Minibinder design against a DUF4279 domain-containing protein

The target is a DUF4279 domain-containing protein from Myxococcaceae.

Target sequence: MIVGVLRVSSPAFDVKAFLTRFPGLEPETVWRRGEPRQPRGEHADSGFHRTIVEAETGGEAVAEASRALTAMGPALEELRRLAVPCVVDFGMFIGGARRFTGSLALSPGDLRWFAEQGVGVTVSAYPASDEEDAEPASH

Starting binder: LSKPSRKLMTLAKDLIRAFKEIEDPDAAKDYIDYAEDLAEKIENDEDAKDKAAKEVLKVLEKAINKLKRFLQ

Predicted complex (target, then binder):
């Protein structure tokens, strides 16, 4: 399971004005610099998040990200003009016998394409198994 | 996943990522309380019963327990 989140934020980003111009983005989380941050403190920047990938494989995850980013092309163009960092964070759940390894393969063409969109790539690995969920070694 | 379930999942992942930077015991208590509230909301969300939600819950509970041990 790979869950990819588009993360967009910057200290100088006027996120409210941006989202008013691009209402179709439908962000899941929005914050502004200086607002209270759960569970404590204040946001140091302004930004939004949106889940754009829910996939079983790395290949499917990259394809879904590409389609989602293509569909928001005008918004991404404006974010590049504003120099607001954009990253797709591919969350990978790894661990235990069923998911001992995971792979996210980006071809040279994929890497070039993400760079041309002004979108970085992060992979966040989460330890999905623990001692309660570990499959017993047996013969 | 529904849009509200995706929001809960993203908030939980963000919180898990933040746990590694917690050094203050009072901050740790606030993070534990919030993380337990998120876990309950995910557990009670009828649309968040799929594989991804179960995995996030497992990781969130591991992070909570690890942080509680640092308070001991």
């Amino acid at each position: 399971m790979i869950v990819g989140v588009l993360r967009v934020s910057s200290p100088a980003f006027d996120v409210k004005a941006f989202l008013t111009r691009f209402p179709g983005l439908e962000p899941e989380t929005v914050w502004r610099r200086g607002e209270p941050r759960q569970p404590r403190g204040e946001h140091a920047d302004s930004g939004f998040h949106r889940t754009i990938v829910e996939a079983e494989t790395g290949g499917e995850a990259v394809a879904e990200a590409s389609r989602a980013l293509t569909a928001m092309g005008p918004a991404l163009e404006e974010l590049r003009r504003l120099a607001v960092p954009c990253v797709v964070d591919f969350g990978m759940f790894i661990g235990g016998a069923r998911r001992f390894t995971g792979s996210l393969a980006l071809s040279p063409g994929d890497l070039r394409w993400f760079a041309e969109q002004g979108v970085g790539v992060t992979v966040s690995a989460y330890p999905a198994s623990d001692e309660e969920d570990a499959e017993p070694a047996s013969h | 996943l529904s849009k509200p379930s995706r929001k809960l999942m993203t908030l939980a992942k963000d919180l898990i990522r933040a746990f590694k930077e917690i050094e203050d015991p009072d901050a740790a208590k606030d993070y534990i309380d919030y993380a337990e509230d998120l876990a309950e909301k995910i557990e009670n969300d009828e649309d968040a019963k799929d594989k991804a939600a179960k995995e996030v819950l497992k990781v969130l509970e591991k992070a909570i327990n690890k942080l509680k041990r640092f308070l001991q």

Every structure and every effect on binding described here is a computed prediction, not a laboratory measurement.

Round 1 makes K3R, K13R and A27G in the starting binder, the first parent. Its Lys3 grazes target Glu26, Lys13 lies against target Tyr126, and Ala27 meets target Arg40. The calculation is indifferent, so the parent stays. Binder Arg3 pairs with Glu26 but nears the target's positive Arg50, Arg13 adds target Val3, and Gly27 almost loses Arg40. The gains and losses may cancel.

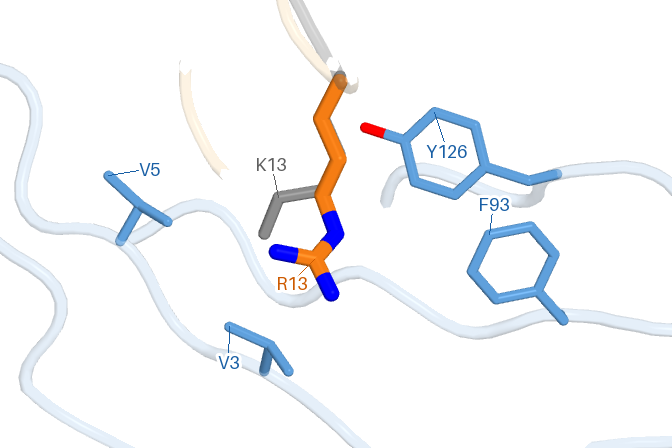
K13R beside target Val3, Val5, Phe93 and Tyr126, with the old side chain gray, the new one orange and target residues blue. Throughout, dashed lines are the polar contacts of just the one model drawn; the description keeps to bonds found in a majority of the models.

Round 2 tries D30F, K51N and K62N. Binder Asp30 and Lys51 form salt bridges with target Arg40 and Glu56 respectively, and Lys62 hydrogen-bonds to the target backbone at Pro127 and Ser129. The variant is strongly disfavored by the calculation and has no reliable placement on the target. Removing three charged contacts at once may be too much.

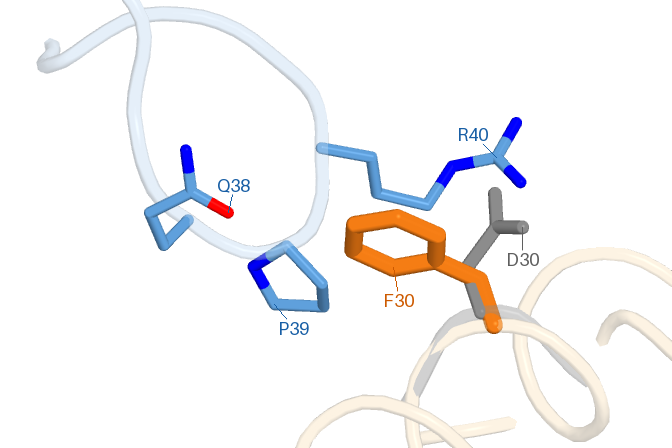
D30F overlaid on the parent's pose, near target Gln38, Pro39 and Arg40.

Round 3 combines K7D, D24Y and D26L. Binder Lys7 rests on target Glu28, while Asp24 brushes target Arg40 and Asp26 has a backbone hydrogen bond with it. The calculation heavily disfavors the set and yields no trustworthy complex. An acid beside Glu28 and fewer acids around Arg40 could both weaken the charge match.

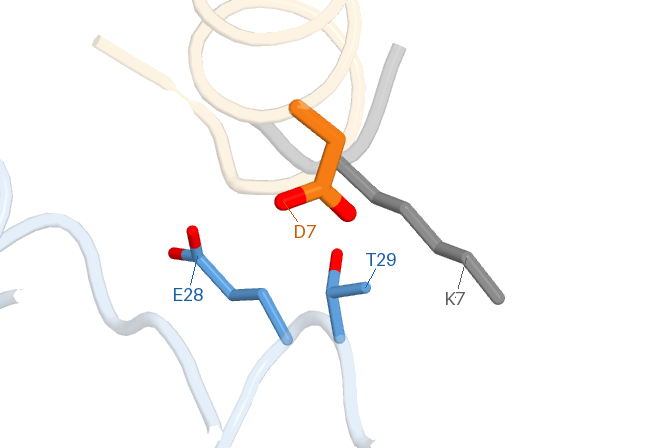
K7D overlaid on the parent's pose, near target Glu28 and Thr29.

Round 4 brings D14E, L15A and Y34L. Binder Asp14 pairs with target Arg7 and hydrogen-bonds to target His49. Binder Leu15 skims target Pro39, and Tyr34 covers Gln38 and Pro39 in that loop. These changes are strongly disfavored, and the binding mode is uncertain. Aromatic rings stack well on proline, so losing Tyr34 is one plausible cost, alongside the longer acid and the smaller residue at 15.

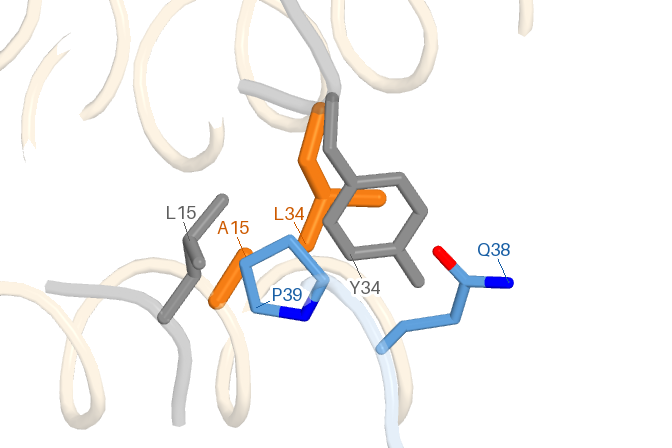
Y34L and L15A beside target Gln38 and Pro39.

Round 5 tests D30I, Y34W and E55H. Binder Asp30 and Tyr34 sit on the target's Gln38–Arg40 loop, and Glu55 touches target Phe93. The calculation disfavors this by a wide margin, with no dependable pose to inspect. Tryptophan keeps position 34 aromatic, but its bulk may fit poorly next to a branched isoleucine.

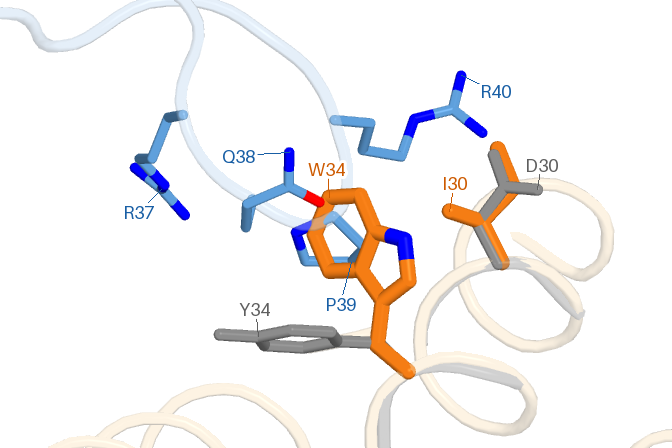
Y34W and D30I overlaid on the parent's pose, near target Arg37, Gln38, Pro39 and Arg40.

Round 6 makes K13F, E55N and K66R. Binder Lys13 touches target Tyr126, Glu55 touches target Phe93, and Lys66 has no regular partner. The variant is favored by the calculation and becomes the parent. Binder Phe13 reaches target Val3, Phe93 and Tyr126, Asn55 keeps Phe93 and adds target Ala128, and Arg66 stays free. A nonpolar ring on this hydrophobic patch is the likeliest explanation, although no variant isolates it.

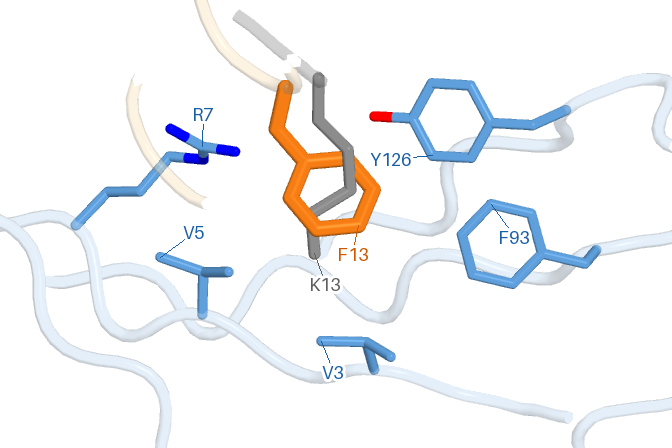
K13F among target Val3, Val5, Arg7, Phe93 and Tyr126.

Round 7 introduces A27D, D50R and K58M. Binder Ala27 meets target Arg40, Asp50 is near the like-charged target Glu54, and Lys58 touches target Ala128. The calculation disfavors the combination. Binder Asp27 and Arg50 do form salt bridges with Arg40 and Glu54, and Met58 spreads along target Pro127 to Ser129. However, binder Arg6 loses Glu54 and target Thr51, so Arg50 may merely displace an existing partner.

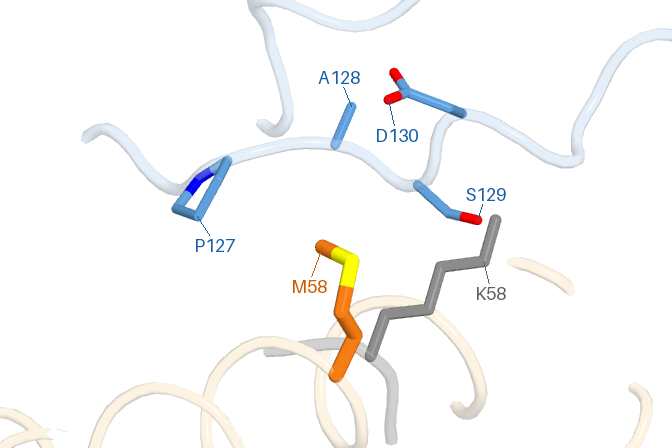
K58M beside target Pro127, Ala128, Ser129 and Asp130.

Round 8 tries F13W, Y34W and K51H. Binder Phe13 occupies the hydrophobic patch, Tyr34 lies on target Gln38 and Pro39, and Lys51 touches target Met1 and pairs with target Glu56. The variant is strongly disfavored and cannot be placed with confidence. Either tryptophan may be too large, and a mostly neutral histidine is probably a poor substitute for the lysine.

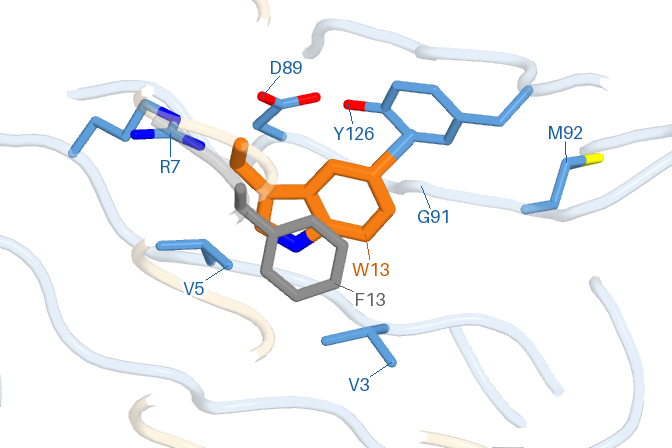
F13W among target Val3, Val5, Arg7, Asp89, Gly91, Met92 and Tyr126.

Round 9 combines R17K, E46K and V56A. Binder Arg17 pairs with target Asp89 and touches target Tyr126 and the like-charged Arg7. Binder Glu46 has no lasting contact, and Val56 rests on target Phe93. This set is disfavored by the calculation. Binder Lys17 keeps Asp89 and trades Tyr126 for a hydrogen bond to target Ser124, while Lys46 stays free. Binder Ala56 no longer reaches Phe93 and Ala52 leaves target Met1, suggesting that the third helix sits less snugly.

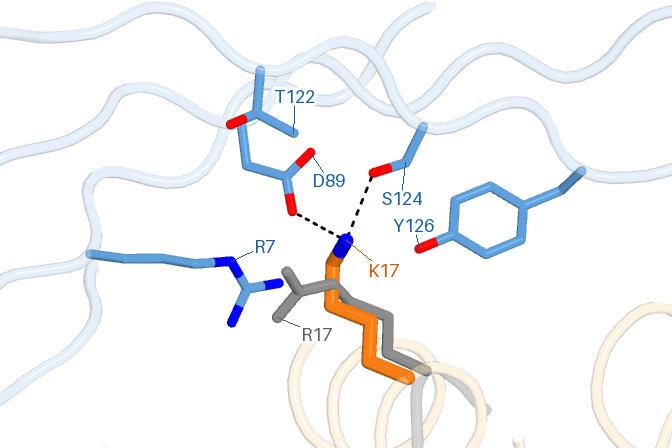
R17K near target Arg7, Asp89, Thr122, Ser124 and Tyr126.

Round 10 makes D26E, D30A and D50G. Binder Asp26 grazes target Arg40, Asp30 bridges to it and touches target Pro39, and Asp50 is close to target Glu54. The calculation rates the variant level with the parent, which is kept. Binder Glu26 remains marginal, Ala30 keeps only Pro39, and Gly50 removes the like-charge pairing, though Arg6 loses its bridge to Glu54. Binder Asp24 now pairs with Arg40, which may be why Asp30 can be spared.

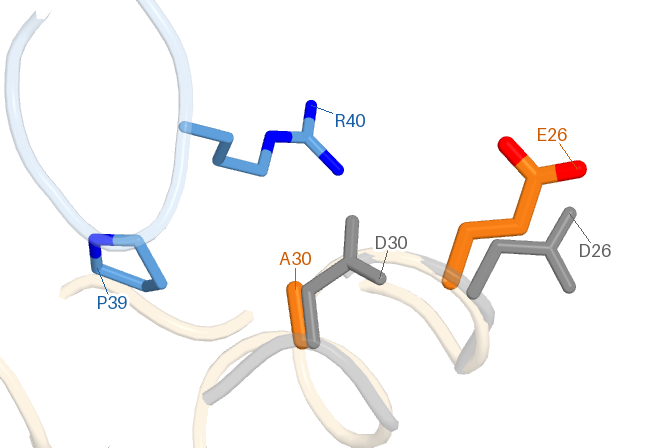
D30A and D26E beside target Pro39 and Arg40.

Round 11 tests K7V, Y31D and K58N. Binder Lys7 skims target Glu28 and Thr29, Tyr31 lies across target Pro39 and Arg40, and Lys58 touches target Ala128. The result is heavily disfavored. Binder Val7 meets Glu28, and Asn58 hydrogen-bonds to the backbone of target Ser129. Binder Asp31 pairs with Arg40, but Asp30 loses both that bridge and Pro39. The design seems to give up an aromatic surface only to relocate a salt bridge.

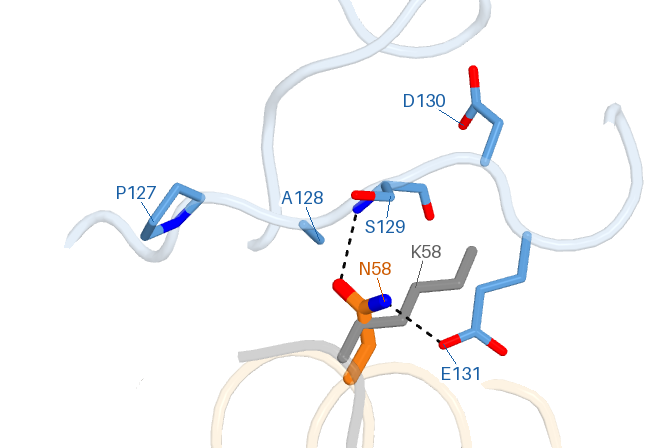
K58N beside target Pro127, Ala128, Ser129, Asp130 and Glu131.

Round 12 brings L11F, E61N and K62M. Binder Leu11 touches target Thr29, Glu61 has no steady partner, and Lys62 touches target Pro127. The calculation disfavors these changes. Binder Phe11 and Met62 keep the same partners and Asn61 gains none. Binder Arg6 and Asn55 slip off target Thr51 and Ala128 respectively, but the contacts offer no clear explanation.

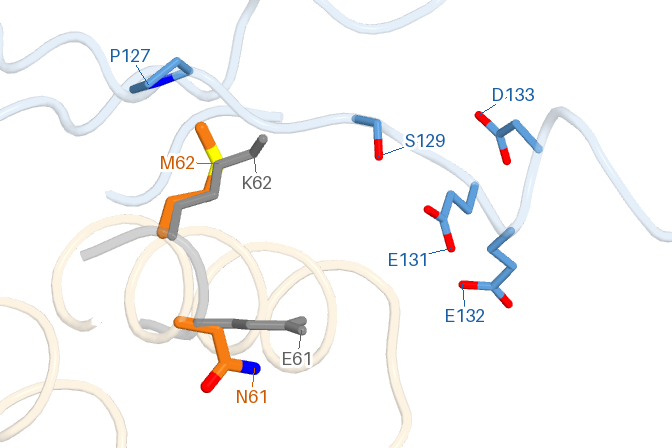
K62M and E61N near target Pro127, Ser129, Glu131, Glu132 and Asp133.

Round 13 makes L1M, T10I and R17K. Binder Leu1 has no regular contact, Thr10 hydrogen-bonds to target Glu28 and touches target Thr29 and His49, and Arg17 sits among target Arg7, Asp89 and Tyr126. The calculation favors this variant, and it becomes the parent. Binder Met1 stays free, while Ile10 fits against target Val5, Glu28, Thr29, His49 and Arg50. Binder Lys17 again bonds with target Asp89 and Ser124. Since R17K also appears in the disfavored round 9, fuller nonpolar packing by Ile10 is the more likely source of the gain.

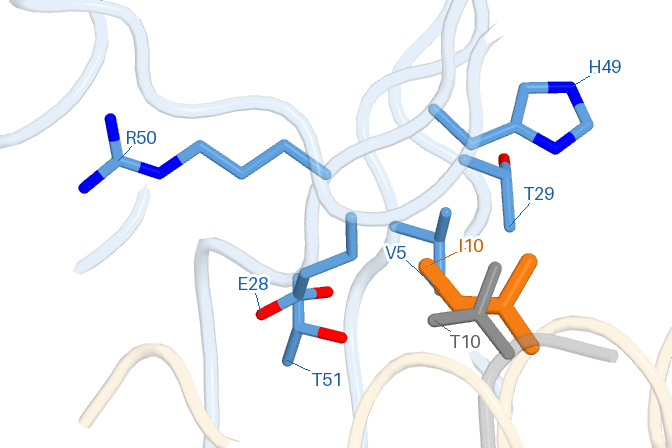
T10I among target Val5, Glu28, Thr29, His49, Arg50 and Thr51.

Round 14 tries I16L, E46K and R69K. Binder Ile16 rests on target Tyr126, while Glu46 and Arg69 have no steady partners. The variant is neither favored nor disfavored, and the parent stands. Binder Leu16 keeps Tyr126, Lys46 stays free, and Lys69 just brushes target Asp133. Either aliphatic residue appears to serve at 16, and the neutral result makes E46K an unlikely cause of the loss in round 9.

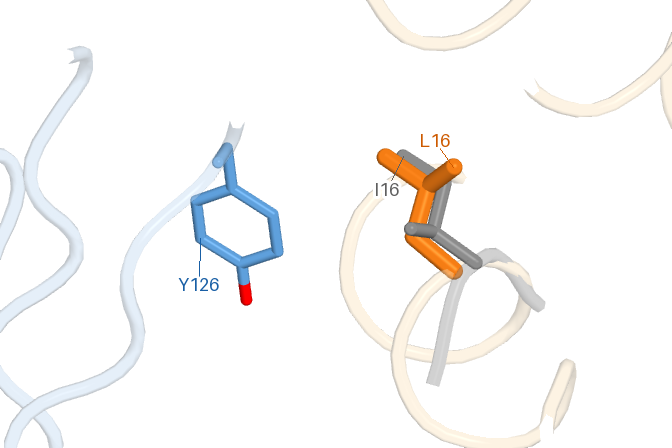
I16L beside target Tyr126.

Round 15 combines I10D, K17H and A27D. Binder Ile10 fills the site between target Val5 and His49, Lys17 bonds with target Asp89 and Ser124, and Ala27 meets target Arg40. The set is disfavored by the calculation. Binder Asp10 hydrogen-bonds to target Thr29 and His49 but leaves Val5, His17 bonds to target Tyr126 instead of Asp89, and Asp27 pairs with Arg40. The new polar contacts probably fail to repay the lost packing and the Asp89 bridge.

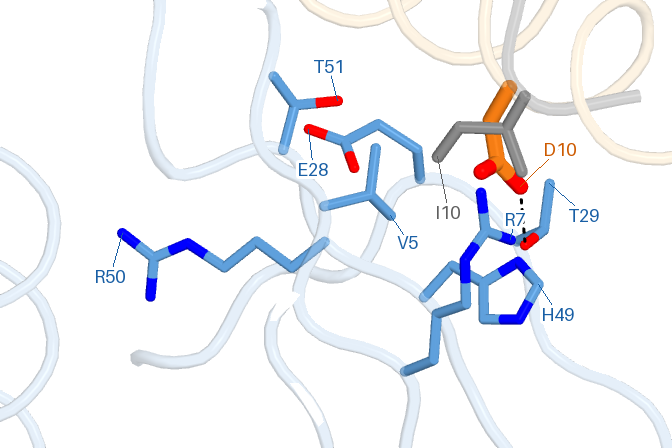
I10D among target Val5, Arg7, Glu28, Thr29, His49, Arg50 and Thr51.

Round 16 introduces I10Y, K17F and A52Y. Binder Ile10 and Lys17 start with those same contacts, and Ala52 touches target Met1. The calculation strongly disfavors the variant. Binder Tyr10 hydrogen-bonds to target Arg7 and His49 but loses target Glu28 and Arg50, and Phe17 gives up Asp89 for only glancing contacts. Binder Tyr52 adds target Val3, Glu54 and Phe93, yet Val56 comes away from Phe93. The bulky rings may prop the surfaces apart.

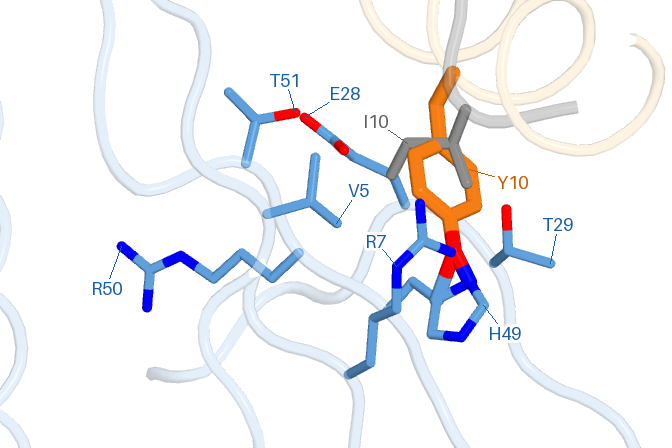
I10Y among target Val5, Arg7, Glu28, Thr29, His49, Arg50 and Thr51.

Round 17 makes D30E, Y31Q and K51V. Binder Asp30 and Tyr31 both touch target Pro39 and Arg40, and Lys51 meets target Met1 and pairs with target Glu56. The variant is disfavored by a large margin. Binder Glu30 preserves the aspartate's contacts, but Gln31 loses Arg40, and Val51 loses Glu56 and scarcely reaches Met1. Binder Asn55 and Lys62 also lose hydrogen bonds to target Arg99 and Pro127 respectively. The missing ring and lysine are the likelier costs.

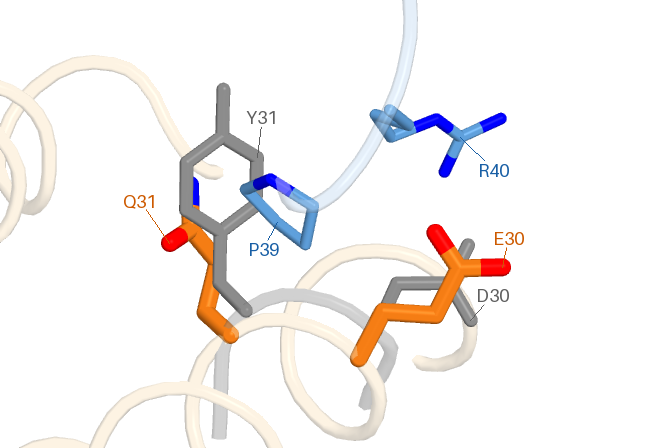
D30E and Y31Q beside target Pro39 and Arg40.

The best design is the round 13 variant, carrying L1M, T10I, K13F, R17K, E55N and K66R. The calculation favors it strongly over the start and predicts its interface with confidence.

Final binder: MSKPSRKLMILAFDLIKAFKEIEDPDAAKDYIDYAEDLAEKIENDEDAKDKAAKNVLKVLEKAINRLKRFLQ

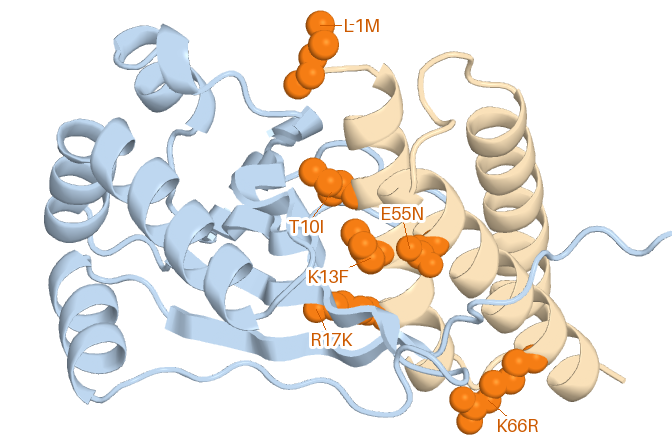
The final complex, with the target pale blue, the binder pale orange and side chains that differ from the start as orange spheres.

The predictions favor well-sized nonpolar side chains on the target's exposed strands: isoleucine at binder position 10 between target Val5 and His49, and phenylalanine at 13 on target Val3, Phe93 and Tyr126. Binder Ile16 or Leu16, Val56 and Val59 complete the cover over that aromatic pair. On the target's Gln38–Arg40 loop, they favor binder Tyr31 and Tyr34 with an acid nearby for Arg40.

Around this core, the favored designs pair binder Arg6 with target Glu54, binder Asp14 with target Arg7, lysine or arginine at binder 17 with target Asp89, and binder Lys51 with target Glu56. Every variant replacing binder Tyr31, Tyr34 or Lys51 is strongly disfavored, though always with other changes present. The predictions also argue against larger rings at binder positions 10, 13 and 52, an acid at 10, alanine at 56, and added charges that compete for an already paired target residue. Because the changes come in groups, these preferences for single positions remain inferences.